Side-chain swaps in a minibinder against the UPF0102 protein DCE43_16810

The starting design was a helical minibinder of 90 residues, set against the UPF0102 protein DCE43_16810 from a Planctomycetaceae bacterium. All structures, and every gain or loss described here, came from computation rather than measurement.

Target sequence: MTNRRHTRLGERGEQLAERHLVKLGMTVVERRHRTRRGEIDLVCRDGATLVFVEVKTRQSNRAGAPVASITPSKQRRLSRLALAYLKHHELLDCPARFDVVSVAFTENMPEPRIDHFRDAFPATGTDCFF

Starting binder: MMSKELKLQLKQTKNYLGSPPERFNARLDNILQIAKAEMAEKGASEEDFKELEELIEELKKAHKKNPKEAKKENEKLTKFLKKIFGEKDE

In silico complex, binder last:
């Protein structure tokens, strides 16, 4: 269970990520898609493509390089969640990808830094093609 | 020193040489974003940023024309970043 402060920062990061994606012309299909096996932060459409978005929120006292990486374990979990989503909605033929949005809050800076990594990692596992 | 993140992204680019330009270019754009941020923290010169951007564009062009030529351009990008961050070829 995340503590209350971390949960609120993550929620703010997700809201900012969503605004960024909408400004790019993407449509939000679902927020915080939850299952017994985990959660997908945002499910969006970029035209015909279904985009599964992981939001990485950080806070620090100095600016630093954005972080796009997702651990192999997390990549596998997200891949399984995305496949289940596609199957449940009968969208297995839909083009799909994973994006990462990094939201970095820095002390004494009025706006967070947002970095968007398109197609940040491939689906992993024998059952996935994207 | 290059971050583990940047090193991983550069290593994986070889695996994308056979990808369509759209996917390969997205990969390079991700590298560009990370490298620019790390170079800015290190205090890299404006000329270094310009060279990075040129290397990325040349790699995109080479890959679109002939993936085998992209391998050589990818090696140039890797060598440049190692030089910027004070790493030796190993």
């Amino acid at each position: 269970m995340t503590n209350r402060r971390h949960t609120r920062l993550g929620e703010r990061g997700e809201q900012l990520a969503e605004r960024h994606l909408v400004k790019l012309g993407m449509t939000v299909v679902e927020r915080r898609h939850r299952t017994r096996r985990g959660e997908i932060d945002l499910v969006c459409r970029d035209g015909a493509t279904l985009v599964f978005v992981e939001v990485k929120t950080r806070q620090s006292n100095r600016a630093g390089a954005p972080v796009a990486s997702i651990t192999p374990s997390k990549q596998r979990r997200l891949s399984r969640l995305a496949l289940a989503y596609l199957k449940h909605h009968e969208l297995l033929d839909c083009p799909a990808r994973f994006d990462v949005v990094s939201v970095a809050f820095t002390e004494n800076m009025p706006e967070p830094r947002i970095d968007h990594f398109r197609d940040a990692f491939p689906a992993t596992g024998t059952d996935c093609f994207f | 020193m290059m971050s583990k993140e940047l090193k991983l992204q550069l290593k994986q680019t070889k695996n994308y040489l056979g990808s369509p330009p759209e996917r390969f270019n997205a990969r390079l754009d991700n590298i560009l974003q990370i490298a620019k941020a790390e170079m800015a923290e290190k205090g890299a010169s404006e000329e270094d940023f310009k060279e990075l951007e040129e290397l990325i564009e040349e790699l995109k062009k080479a890959h679109k024309k002939n993936p085998k030529e992209a391998k050589k351009e990818n090696e140039k990008l890797t060598k440049f970043l190692k030089k910027i961050f004070g790493e030796k070829d190993e």

The binder sat on the target mainly through its second helix. At one end, its Arg23 formed a salt bridge with target Asp119, and its Arg27 hydrogen-bonded to the backbone of target Ala120. In the middle, binder Asn30, Gln33 and Ile34 gathered around target Phe117. Farther along, binder Ala37, Glu38 and Glu41 lay against the target's Gly64 to Pro66 stretch. From the first helix, Glu5 reached target Ala68 and Ser69. Each trial altered the working design, the best binder up to that point.

Trial 1. R23Q/E41D replaced the arginine paired with target Asp119 and the glutamate resting on target Gly64. Predicted affinity decreased sharply, and the variant could not be placed reliably on the target. Glutamine cannot form a salt bridge, a plausible cause, though the shorter Asp41 may have contributed.

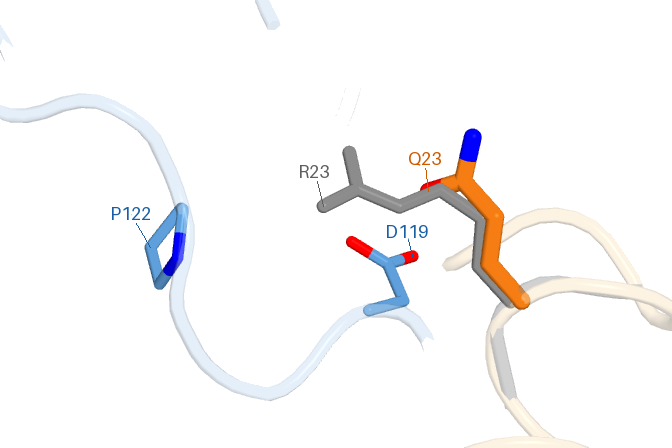
R23Q laid onto the earlier design's pose near Asp119 and Pro122, with the old side chain gray, the new one orange and target residues blue. Dashes in these pictures mark polar contacts in a single prediction; a bond that most other predictions lack is treated as absent in the text.

Trial 2. N30A/Q33H changed two residues that flanked target Phe117 and hydrogen-bonded to the target backbone, Asn30 at Arg118 and Gln33 at His116. The calculation strongly disfavored the pair and gave no dependable pose. Alanine has no side-chain group for hydrogen bonding, and the rigid histidine ring may have been a poor stand-in for flexible glutamine.

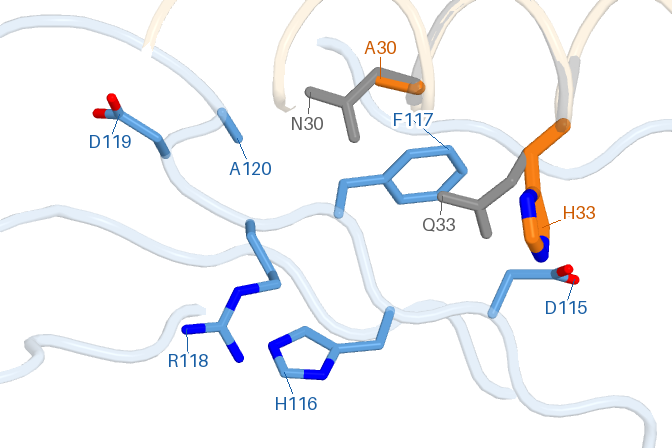
N30A/Q33H laid onto the earlier design's pose beside target His116, Phe117 and Arg118.

Trial 3. E5F/E41Y put aromatic rings in place of Glu5, which touched target Ala68 and hydrogen-bonded to Ser69, and Glu41, which met Gly64. The predicted effect was negative. Phe5 lay against target Val67, Ser69 and Phe117, while Tyr41 covered Gly64 to Pro66 and hydrogen-bonded to Arg62. Binder Gln33 traded its bond to target His116 for one to Asp115, and further bonds appeared from the first helix. With so much gained, the contacts did not explain the result.

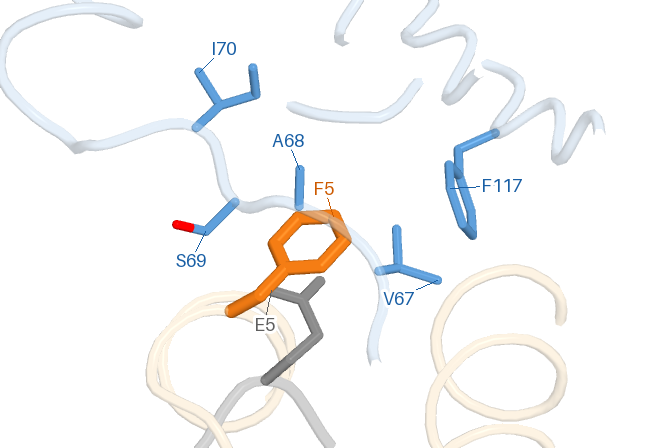
E5F with target Val67, Ala68, Ser69 and Phe117.

Trial 4. E38T/E41F swapped the glutamates lying on target Ala65 and Gly64. The variant was inferior by the score. Phe41 contacted target Ala63 and Gly64, but Thr38 only grazed Ala65, and binder Ala37 lost touch with it. A new hydrogen bond from binder Arg23 to the backbone of target Phe130 apparently did not offset the looser fit.

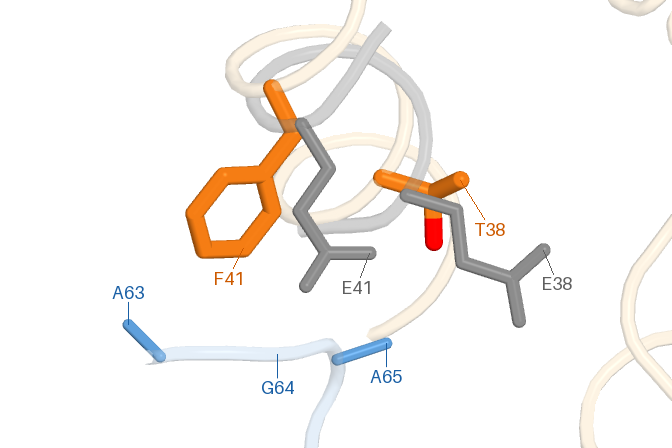
E38T/E41F beside target Ala63, Gly64 and Ala65.

Trial 5. N30V/Q33H returned to the two amides that bordered target Phe117 and bonded to the nearby backbone. These swaps were expected to hurt badly, and the binder's placement was uncertain. Valine offered more nonpolar surface than alanine but still no hydrogen bond. Since His33 appeared here and in trial 2, the two positions could not be judged separately.

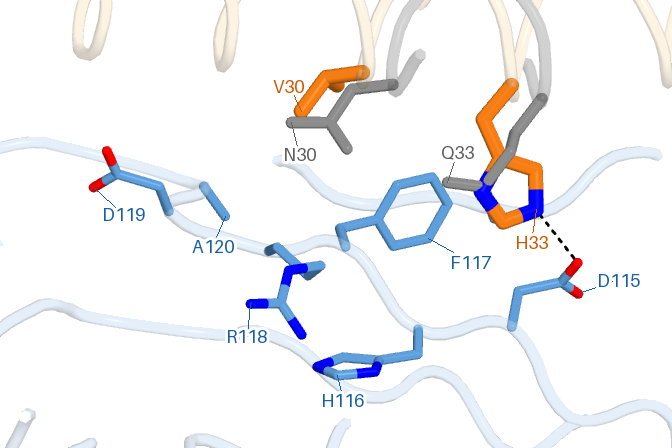
N30V/Q33H with target His116, Phe117 and Arg118.

Trial 6. R27I/I34L exchanged the arginine bonded to the backbone of target Ala120 and the isoleucine against target Phe117. Predicted affinity decreased, with no trustworthy pose to inspect. Ile27 could not supply the arginine's hydrogen bond, and leucine, branching farther from the backbone than isoleucine, may have fitted position 34 less well.

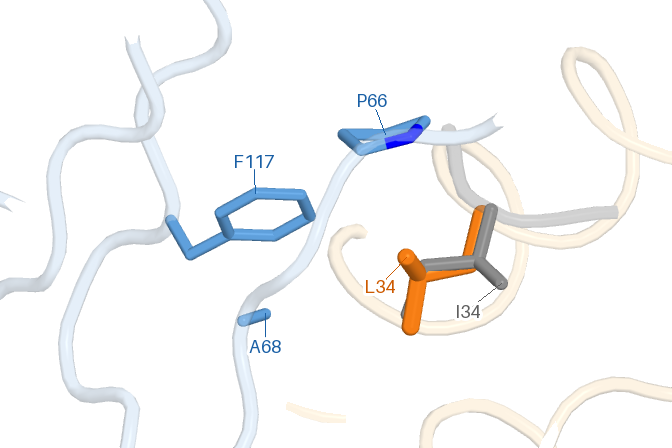
I34L near target Pro66, Ala68 and Phe117.

Trial 7. E5S/R23E shortened the glutamate at target Ala68 and Ser69 and reversed the charge facing target Asp119. The predicted effect was strongly negative, and no convincing arrangement emerged. Glu23 would be expected to repel the aspartate, while serine probably reached less of the target than glutamate had.

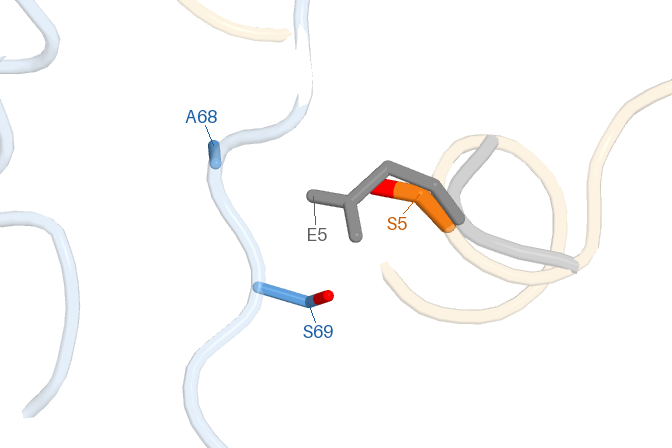
E5S laid onto the earlier design's pose beside target Ala68 and Ser69.

Trial 8. E5W/R27F replaced two charged hydrogen-bonding residues, Glu5 at target Ser69 and Arg27 at target Ala120. The calculation strongly favored the pair, which became the working design. Trp5 rested on Ser69 and Phe27 on Ala120. Elsewhere, binder Leu8 met target Pro72, and binder Gln12 touched Pro122 and hydrogen-bonded to Gln75, while binder Gln33 lost its bond to the His116 backbone. Broad rings can cover small residues well, and these seemed to seat the first helix more fully, though neither was tested alone.

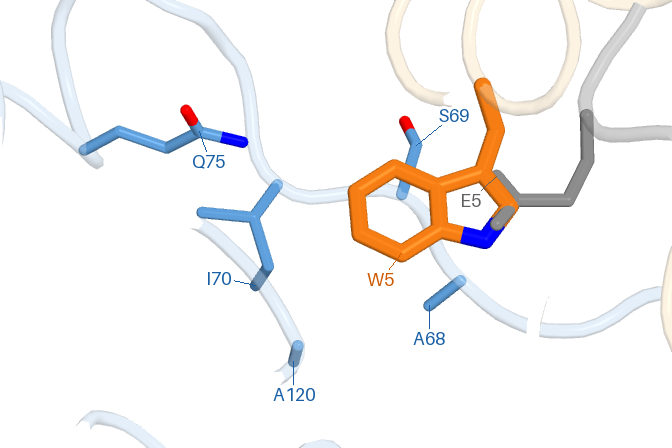
E5W with target Ala68, Ser69, Ile70, Gln75 and Ala120.

Trial 9. R23K/I56A changed the arginine that lay against and paired with target Asp119, plus a third-helix isoleucine with no lasting target contact. Predicted affinity fell steeply, and the pose was unreliable. Lysine kept the charge but lacked arginine's flat, multi-donor tip. Alternatively, the small Ala56 may have weakened the binder's own fold.

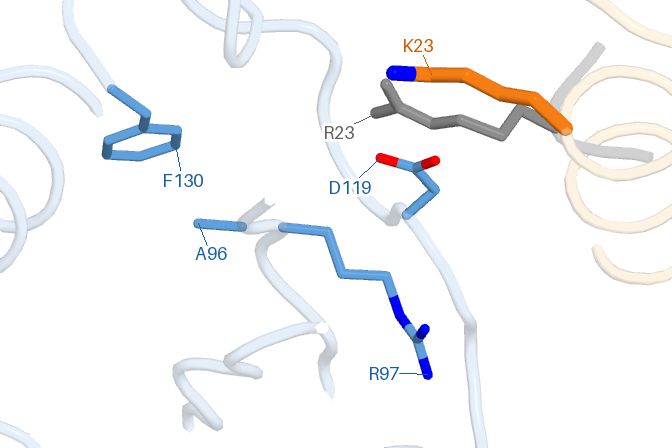
R23K with target Arg97, Asp119 and Phe130.

Trial 10. F27L/I34L placed leucines where Phe27 covered target Ala120 and Ile34 met target Phe117. The result was far inferior by the score, with no well-defined complex. Both sites stayed hydrophobic, suggesting that shape mattered at one or both.

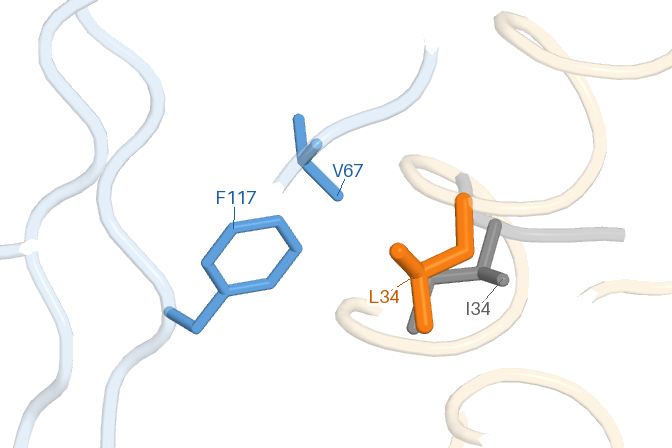
I34L beside target Val67 and Phe117.

Trial 11. A26N/Q33K altered an alanine that just brushed target Arg118 and a glutamine that now bonded to target Asp115 while touching Phe117. Predicted affinity increased, and both swaps were carried into the working design. Asn26 lay against target Arg118 and Asp119, hydrogen-bonding to the latter. Lys33 formed a salt bridge with Asp115 and stayed on Phe117. Each aspartate thus had a new, complementary partner, the likely source of the shared gain.

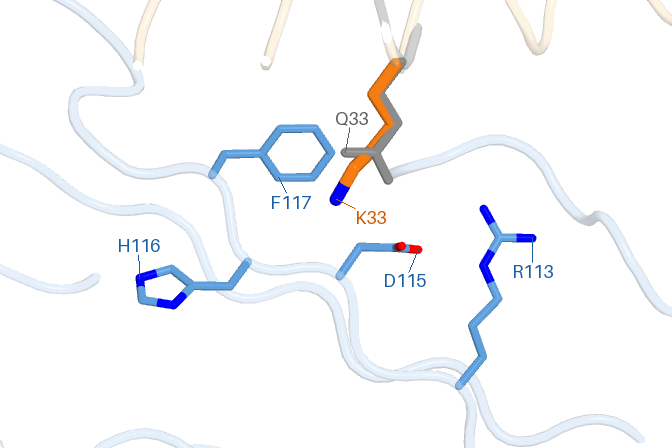
Q33K with target Arg113, Asp115, His116 and Phe117.

Trial 12. L8K/I34T made two hydrophobic residues polar, Leu8 on target Pro72 and Ile34 on target Phe117. The swaps were heavily disfavored by the calculation. Lys8 still reached Pro72, but Thr34 made only glancing contact with target Val67 and Phe117. Poorer cover of the phenyl ring and a charge beside the nonpolar proline were both plausible costs.

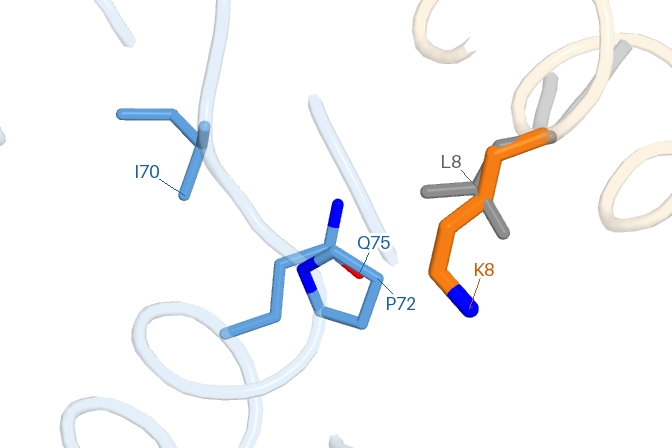
L8K with target Ile70, Pro72 and Gln75.

Trial 13. F27G/K33D removed the ring over target Ala120 and reversed the charge paired with target Asp115. This was expected to hurt severely, and the binder found no clear seat. Glycine leaves a gap and tends to destabilize helices, while Asp33 would have set two negative charges together.

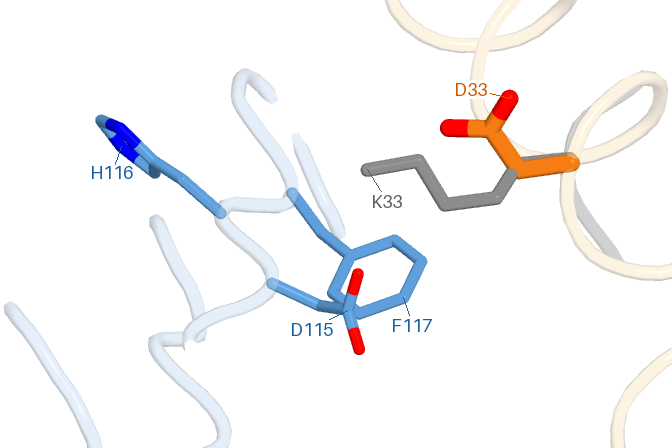
K33D laid onto the earlier design's pose near target Asp115, His116 and Phe117.

Trial 14. W5T/R23V shrank Trp5, which in the working design spanned target Val67, Ala68, Ser69 and Phe117, and Arg23, the partner of target Asp119. A large decrease in predicted affinity followed, without a credible pose. Threonine was probably too small to span that patch, and valine could not pair with the aspartate.

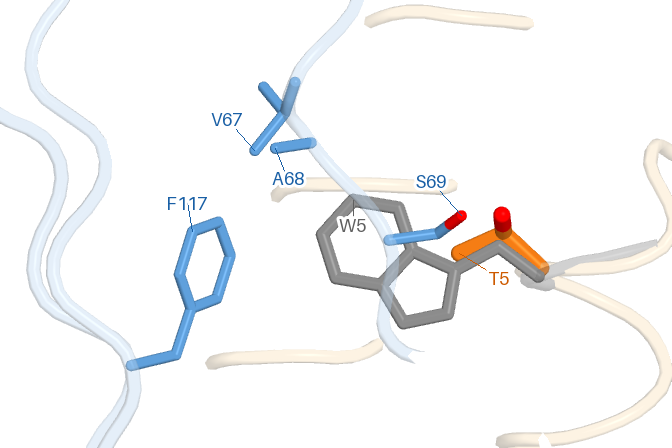
W5T laid onto the earlier design's pose with target Val67, Ala68, Ser69 and Phe117.

Trial 15. W5Y/L8Q changed the tryptophan lying across target Val67 to Ser69 and Phe117, and the leucine on target Pro72. The predicted effect was large and negative. Tyr5 kept only Ala68 and Ser69, and Gln8 hydrogen-bonded to the backbone of target Ile70 instead of covering Pro72. Binder Gln12 and Asn15 both left target Pro122. New hydrogen bonds, including one from binder Glu41 to target Ala65, seemed a poor exchange for that packing.

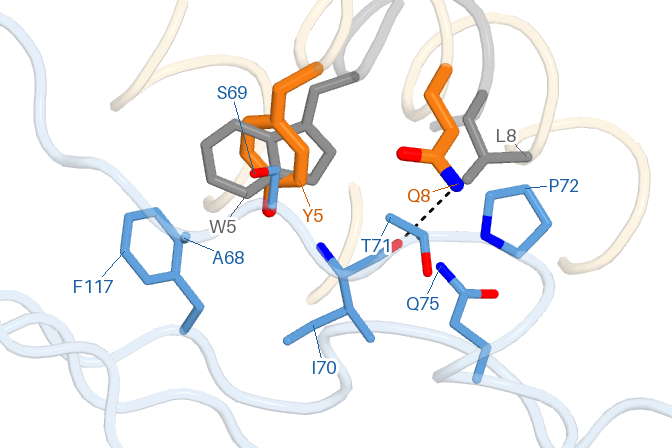
W5Y/L8Q with target Ala68, Ser69, Ile70, Pro72 and Phe117.

Trial 16. Y16V/I34V trimmed Ile34, on target Phe117, and Tyr16, which touched target Asp119, Phe121 and Pro122 and hydrogen-bonded to the backbone of the first two. The calculation disfavored the variant. Val34 stayed on Phe117, but Val16 retained only Pro122. Binder Gln12 and Asn15 lost that proline, and binder Asn30 lost a bond to the Asp119 backbone. The tyrosine's reach and hydroxyl had probably helped secure this target loop.

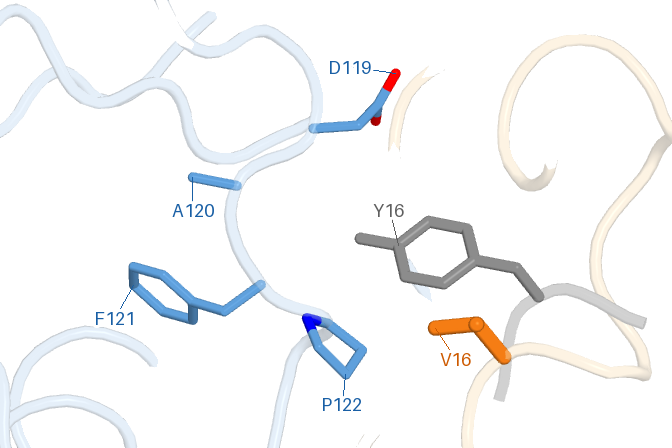
Y16V with target Asp119, Ala120, Phe121 and Pro122.

Trial 17. Y16E/F27H replaced the tyrosine bonded to target Asp119 and Phe121 and the phenylalanine on target Ala120. The variant was markedly inferior by the score. Neither new residue kept a stable contact, and the binder shifted, with its Trp5 reaching target Val100 while its Arg23 no longer lay against Asp119. An acid near that aspartate and a smaller, more polar ring may together have dislodged it.

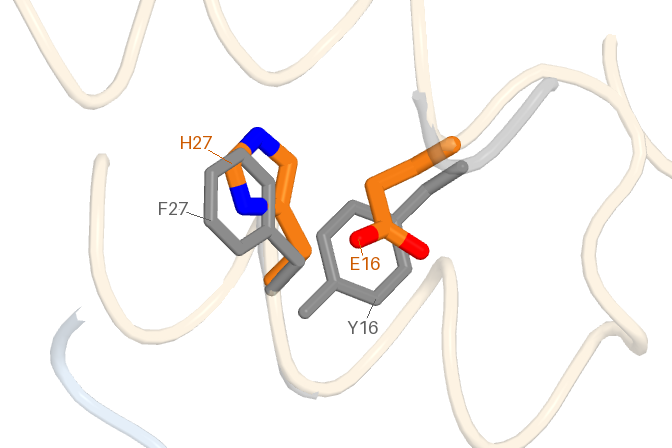
Y16E/F27H, with the old binder laid onto the new pose and no target residue close enough to be drawn.

Trial 18. W5L/F27V put aliphatic side chains in place of the rings over the target's Val67 to Ser69 stretch, Phe117 and Ala120. Predicted affinity dropped substantially. Leu5 held only Val67 and Ser69, and Val27 merely skimmed target Asp119. Binder Leu8 and Gln12 lost target Pro72 and Pro122, respectively, suggesting that the large rings had also supported the first helix's fit.

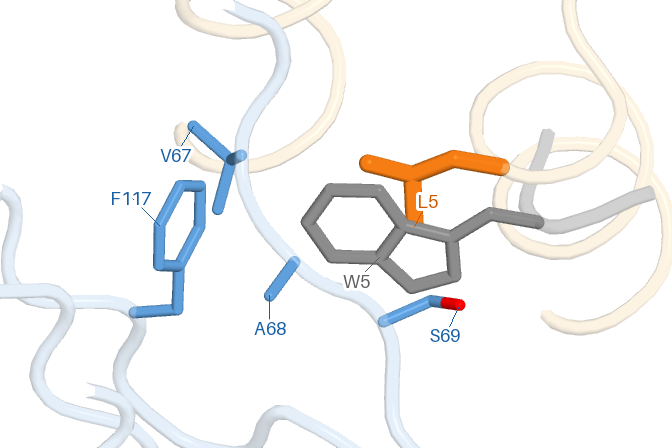
W5L with target Val67, Ala68, Ser69 and Phe117.

Trial 19. F27Y/I34L added a hydroxyl to the ring on target Ala120 and moved the branch of the side chain on target Phe117. The pair was expected to hurt. Tyr27 still covered Ala120, and Leu34 touched both Phe117 and target Val67, so the contacts offered no clear explanation. Every variant containing Leu34 lost ground, but always alongside a swap at position 27.

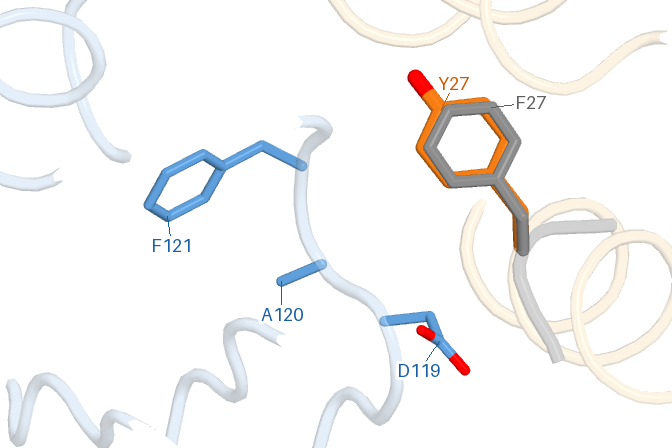
F27Y with target Asp119, Ala120 and Phe121.

The best design overall came from trial 11 and carried E5W/A26N/R27F/Q33K. It was far superior to the start by the score, and its interface was predicted with confidence.

Final binder: MMSKWLKLQLKQTKNYLGSPPERFNNFLDNILKIAKAEMAEKGASEEDFKELEELIEELKKAHKKNPKEAKKENEKLTKFLKKIFGEKDE

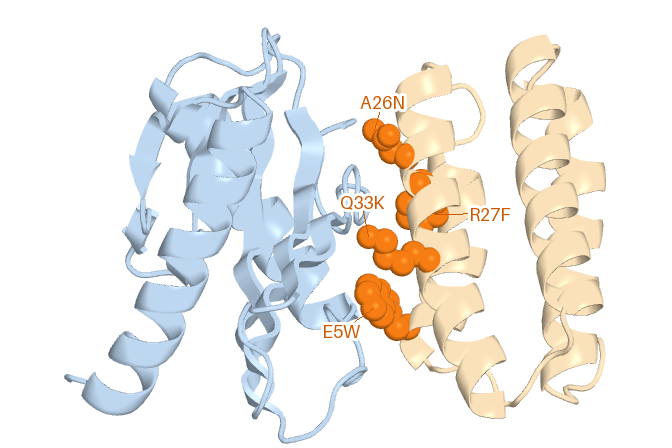
The whole final complex, with the target pale blue, the binder pale orange and side chains that differ from the start as orange spheres.

The predictions favored a binder that gripped the target's Asp115 to Pro122 segment with both of its first two helices, and its Val67 to Gln75 region with the first. Because swaps came in pairs, the preferences at single positions remained inferences.

For packing, the calculations preferred tryptophan at binder position 5, across target Val67 to Ser69 and Phe117, and phenylalanine at 27, on Ala120. They also favored keeping leucine at 8 against Pro72 and isoleucine at 34 against Phe117. Binder Tyr16 combined a ring with hydrogen bonds to the backbone of the target loop.

For polar contacts, the predictions favored arginine at 23 and asparagine at 26 facing target Asp119, lysine at 33 facing Asp115, and asparagine at 30 bonding to the backbone of Arg118 and Asp119. Binder Gln9, Gln12 and Asn15, never varied, completed the interface at target Ala120, Gln75 and Pro122.

The changes to avoid, by these calculations, were acids facing the target's aspartates, smaller side chains in place of Trp5, Tyr16 or Phe27, and polar residues at 8 and 34. Variants with a ring at 41 gained local contacts without a predicted benefit, and even conservative swaps at 23, 27 and 34 appeared only in disfavored designs.